Designing a minibinder for a Lachnospiraceae helix-turn-helix protein

A phenylalanine stands out from one helix of the target, a DNA-binding helix-turn-helix protein from Lachnospiraceae. A 64-residue helical minibinder is modelled against this ring and its surroundings. Every structure and binding outcome here is computed, and none is measured.

Target sequence: MEYPVLDAKATGARIKEIRKAYHIKVEEIARFMGFESDQAVYKWQRGDSLPTVDNLYALSRLFGTSVDDILRGSREKDESSSLPVYRDFYETKLAG

Starting binder: DEELFREVEELRLPAPDQELARNLADLIREKRRRVRAGRGTKRVEGQIEVLTRILRRAVARAQQ

At the start, binder helix 2 lies along target Y22 and R61 to G64, while helix 3 crosses target H23, I24, E28, R31 and F32. Residues below belong to the binder unless marked as the target's. Each variant is made from the running best and compared with it, and its swaps carry forward only if it does better.

1. Problem: What does L20I+Q47I+R53Q+R57L do? L20 rests on target L62 and F63, Q47 holds target F32, R53 sits near the like-charged target R31, and R57 bonds to target H23 and E28. Solution: It is predicted to diminish binding greatly, and no reliable pose emerges. Losing the polar links of Q47 and R57 may be responsible, but the four swaps cannot be separated.

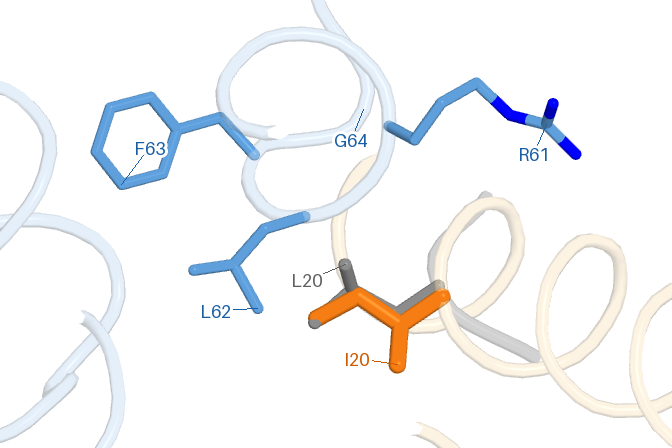
L20I is overlaid on the earlier pose near target L62 and F63, with the old side chain gray, the new one orange and target residues blue. Throughout, dashed lines are the polar contacts of just the one model drawn; only those that persist from model to model count as bonds in the text.

2. Problem: How does Q47A+I54L fare? Q47 lies against target F32 and hydrogen-bonds to its backbone, while I54 contacts target I24. Solution: The pair is computed to be very unfavorable, leaving the binder's placement uncertain. Alanine cannot make glutamine's side-chain hydrogen bond, a plausible cost, though leucine's different branching may also matter.

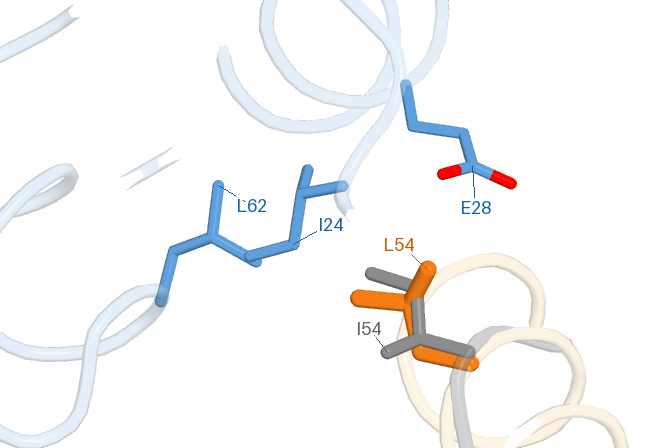
I54L is overlaid on the earlier pose beside target I24, E28 and L62.

3. Problem: What follows from L27H+Q47H? L27 only grazes target F32, the residue that Q47 both touches and hydrogen-bonds to. Solution: Binding is predicted to diminish sharply. No dependable pose is found, perhaps because two rigid, polar rings fit poorly around the phenylalanine.

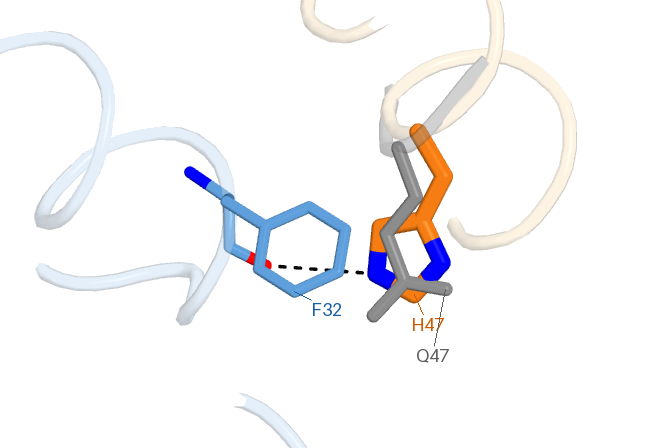
Q47H is shown with target F32.

4. Problem: What is the effect of R57Y? R57 hydrogen-bonds to the backbone of target H23 and forms a salt bridge with target E28, although it lies near the positive target K25. Solution: The swap is computed to be unfavorable. Y57 contacts and hydrogen-bonds to target H23, R53 turns toward target H23 and E28, and D17 replaces P16 at target Y22. These new contacts apparently do not repay the lost charge pair.

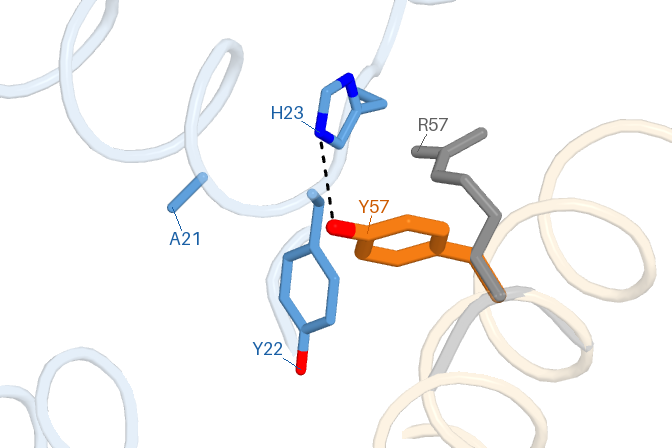
R57Y appears near target Y22 and H23, with the old binder overlaid on the new pose.

5. Problem: What about R57M, at the same arginine linking target H23 and E28? Solution: This is also predicted to diminish binding. The binder adopts a different pose, with M57 against target F32. Together with the tyrosine result, this suggests that the arginine's polar links help hold helix 3 in register.

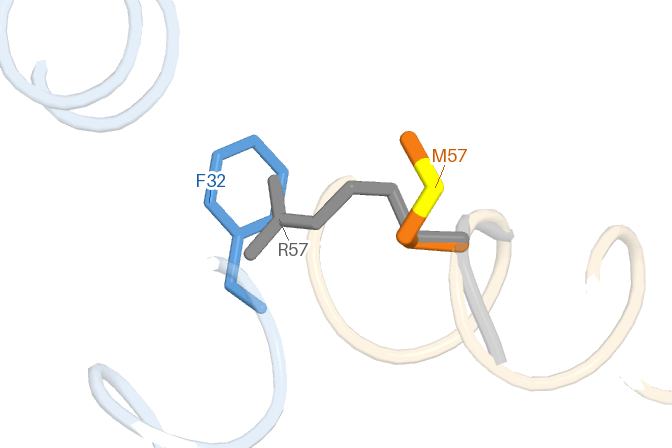
R57M appears beside target F32, with the old binder overlaid on the new pose.

6. Problem: How does P16E+N23Y+V50M+R61Q compare? P16 touches target Y22, N23 hydrogen-bonds to the backbone of target R61, V50 nestles among target E28, R31 and F32, and binder R61 leans on target H23. Solution: The combination is computed to be strongly unfavorable and yields no trustworthy pose. Larger side chains at 23 and 50 could crowd the interface, but no single swap can be blamed.

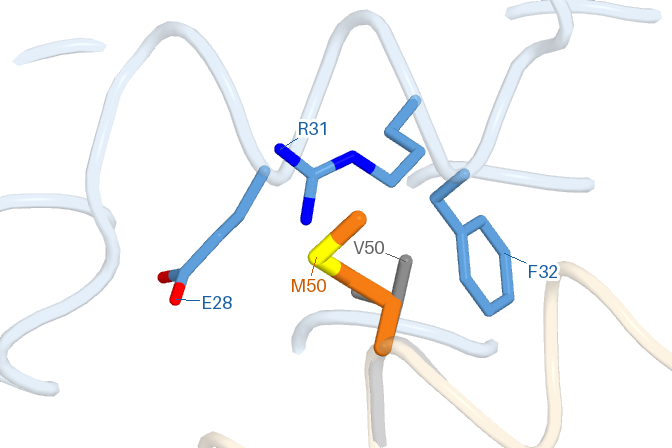
V50M is overlaid on the earlier pose among target E28, R31 and F32.

7. Problem: What happens with N23L+I54N? N23 bonds to the backbone of target R61, and I54 sits against target I24. Solution: Predicted binding diminishes. In a changed pose, L23 just brushes target L62, while N54 hydrogen-bonds to the backbones of target L62 and F63 and touches target G64. Reversing the polarity of both positions probably spoils their match to the original partners.

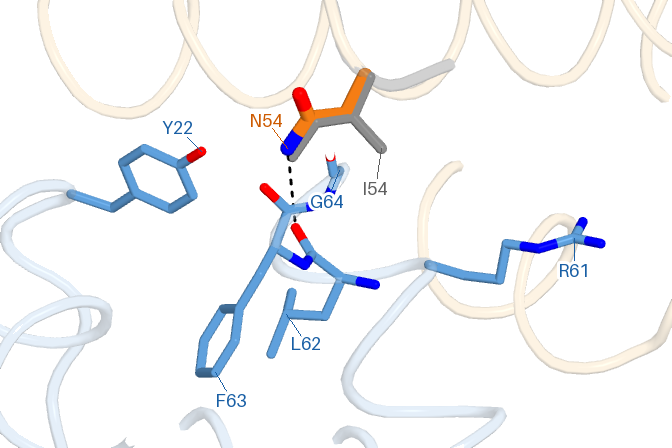
I54N appears near target L62, F63 and G64, with the old binder overlaid on the new pose.

8. Problem: What does D17L do? D17, early in helix 2, has no persistent contact with the target. Solution: It is predicted to boost binding and becomes the running best. L17 meets target Y90, P14 meets target F89, and P16 leaves target Y22 for target Y86. N23 also adds a hydrogen bond to target R61. Leucine probably suits these aromatic surroundings better than aspartate, whose charge is costly to shield from water.

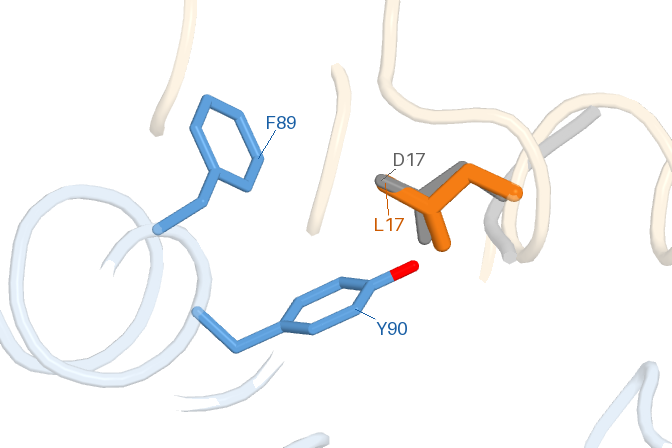
D17L appears with target F89 and Y90, with the old binder overlaid on the new pose.

9. Problem: How does V50A fare? V50, midway along helix 3, fits against target E28, R31 and F32. Solution: The swap is computed to be highly unfavorable. A50 reaches only target F32, and a salt bridge from R53 to target E28 disappears, although binder R61 picks up target Y90. Valine's two extra carbons seem to fill a space that alanine leaves open.

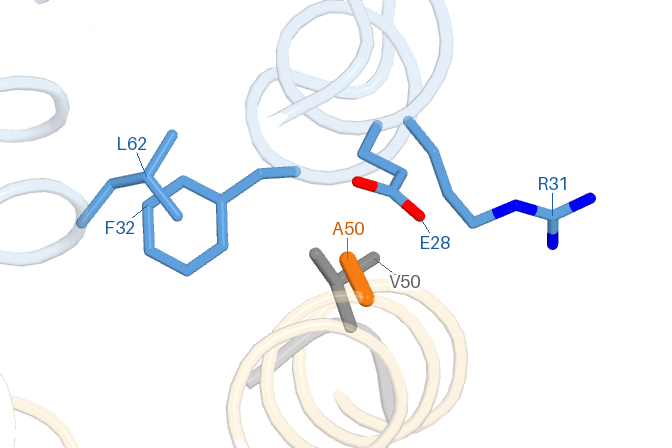
V50A is shown among target E28, R31 and F32.

10. Problem: What comes of V35R+I54V? V35 in helix 2 has no lasting target partner, while I54 rests on target I24. Solution: The pair is computed to be favorable, and both swaps join the running best. V54 keeps the contact with target I24, R35 finds no regular partner, and L51 loses touch with target F32. These contacts do not explain the gain.

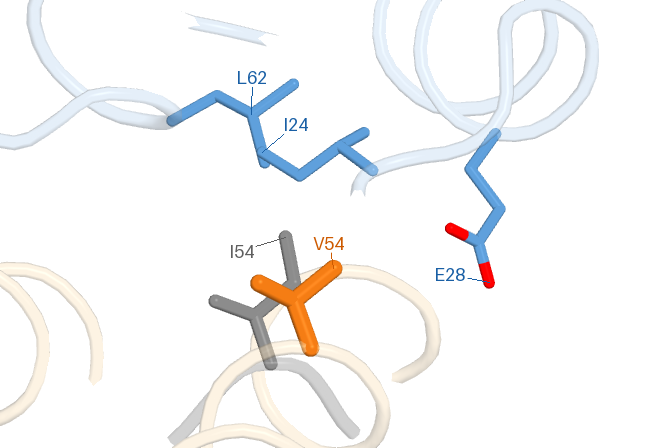
I54V is shown beside target I24, E28 and L62.

11. Problem: What is the effect of L27E? In the running best, L27 lies against target F32. Solution: It is predicted to diminish binding. E27 trades that contact for a salt bridge with target R61, while L20 and L51 regain target L62 and F32, respectively. Nonpolar cover for the ring is probably worth more here than the new charge pair.

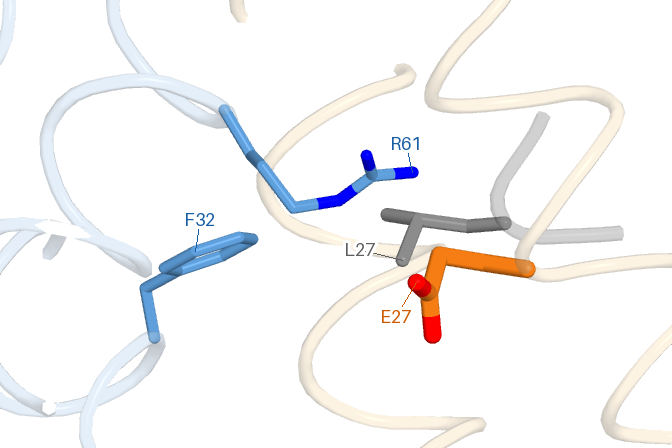
L27E is shown with target F32 and R61.

12. Problem: How does P14E+L20M compare? P14, in the loop before helix 2, now has no stable target contact, and L20 touches target F63. Solution: The swaps are predicted to boost binding, and both are kept. M20 spans target Y22 and F63, while E14 skims target Y22. L17 also settles on that tyrosine, and binder R61 gains a hydrogen bond to target H23. Methionine's flexible reach may help bridge the two rings, though the loop swap could contribute too.

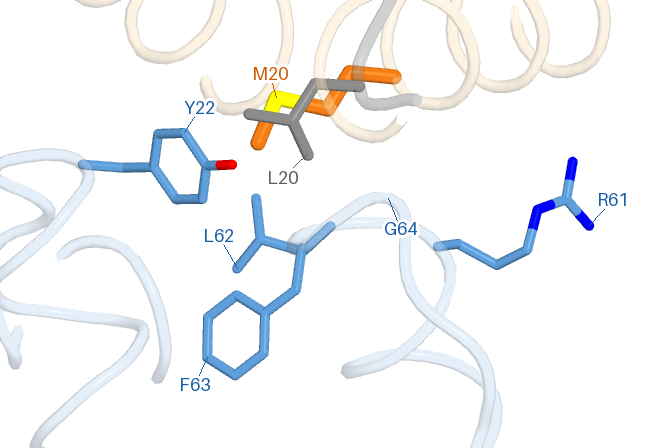
L20M is shown with target Y22, L62 and F63.

13. Problem: What does L27V+R61I do? L27 covers target F32, and binder R61 both contacts and hydrogen-bonds to target H23. Solution: Binding is predicted to diminish greatly, and the complex has no convincing pose. Both replacements are shorter and may fall short of their partners, and isoleucine cannot supply the hydrogen bond.

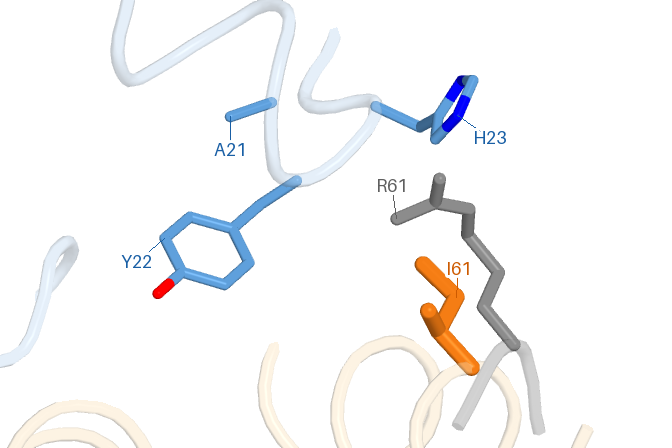
R61I is overlaid on the earlier pose near target Y22 and H23.

14. Problem: What follows from E9R+E19Q+T41S+R53S? E9 in helix 1 and T41 in a loop lack regular target contacts, E19 touches target G64, and R53 forms a salt bridge with target E28. Solution: The set is computed to be favorable and becomes the running best. Q19 stays on target G64, S53 scarcely reaches target E28, R9 and S41 remain unengaged, and L51 returns to target F32. The salt bridge at 53 appears dispensable, but the source of the gain is unclear.

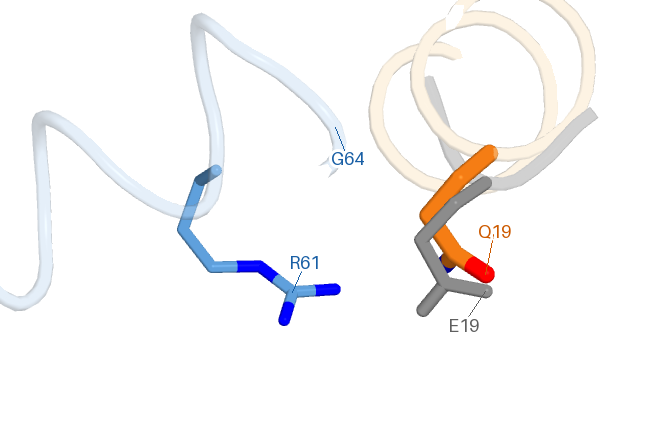
E19Q is shown near target R61 and G64.

15. Problem: How does R57K+R61P fare? R57 links the backbone of target H23 with target E28, while binder R61 lies against that histidine and hydrogen-bonds to it. Solution: The pair is computed to be very unfavorable. K57 preserves both links, but P61 makes no sustained contact, and L51 slips off target F32. Proline, which also tends to disrupt helices, is the likelier cause, although it is not tested alone.

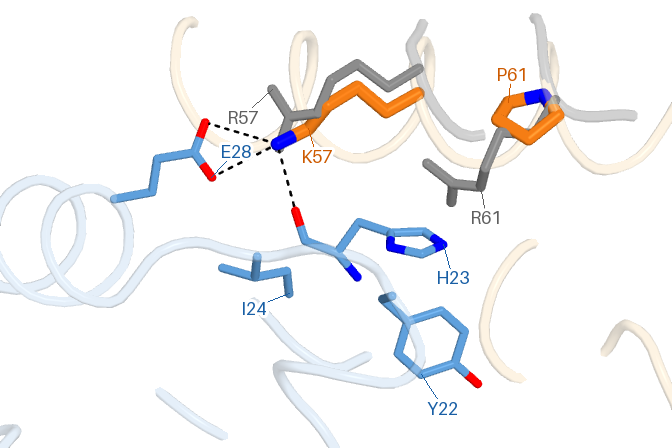
R57K+R61P is shown with target H23, I24 and E28.

16. Problem: What happens with R43Y+Q47N+E49Q+L51M? R43 and Q47 hydrogen-bond to the backbones of target M33 and F32, respectively, E49 forms a salt bridge with target R31, and L51 contacts target F32 and L62. Solution: Predicted binding diminishes steeply. Y43 and Q49 disengage, N47 touches target F32 without the hydrogen bond, and M51 keeps both partners. Since much of the packing survives, the lost polar links are the likely cost.

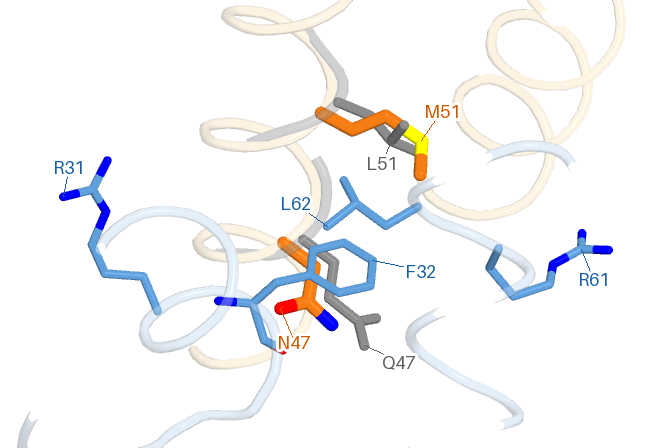
Q47N+L51M appears near target F32 and L62, with the old binder overlaid on the new pose.

The overall best is variant 14, which carries E9R+P14E+D17L+E19Q+L20M+V35R+T41S+R53S+I54V. Together these swaps are predicted to boost binding greatly over the start, and the interface is modelled with confidence.

Final binder: DEELFREVRELRLEAPLQQMARNLADLIREKRRRRRAGRGSKRVEGQIEVLTSVLRRAVARAQQ

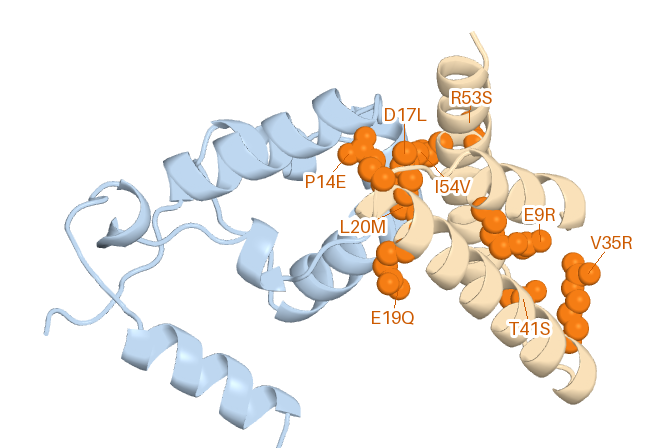
The final complex shows the target in pale blue and the binder in pale orange, with side chains that differ from the start as orange spheres.

The predictions favor a binder that surrounds target F32 with nonpolar side chains at 27, 50 and 51, with valine or isoleucine at 54 against target I24. Near target Y22 and F63, they favor leucine at 17, the only swap computed to help on its own, and methionine at 20, accompanied by E14, which hydrogen-bonds to the tyrosine in the final model.

Around this core, they favor polar side chains that reach the target's backbone: N23 to target R61, R43 to target M33, and Q47 to target F32. Position 57 appears to need a long, positive side chain joining target H23 and E28, supported by binder R61 on the same histidine. The predictions argue against shrinking V50 to alanine, putting a negative charge at 27, or removing the charge at 57. With less certainty, because the swaps come in groups, they also argue against replacing N23, Q47 or binder R61, and against proline in helix 3.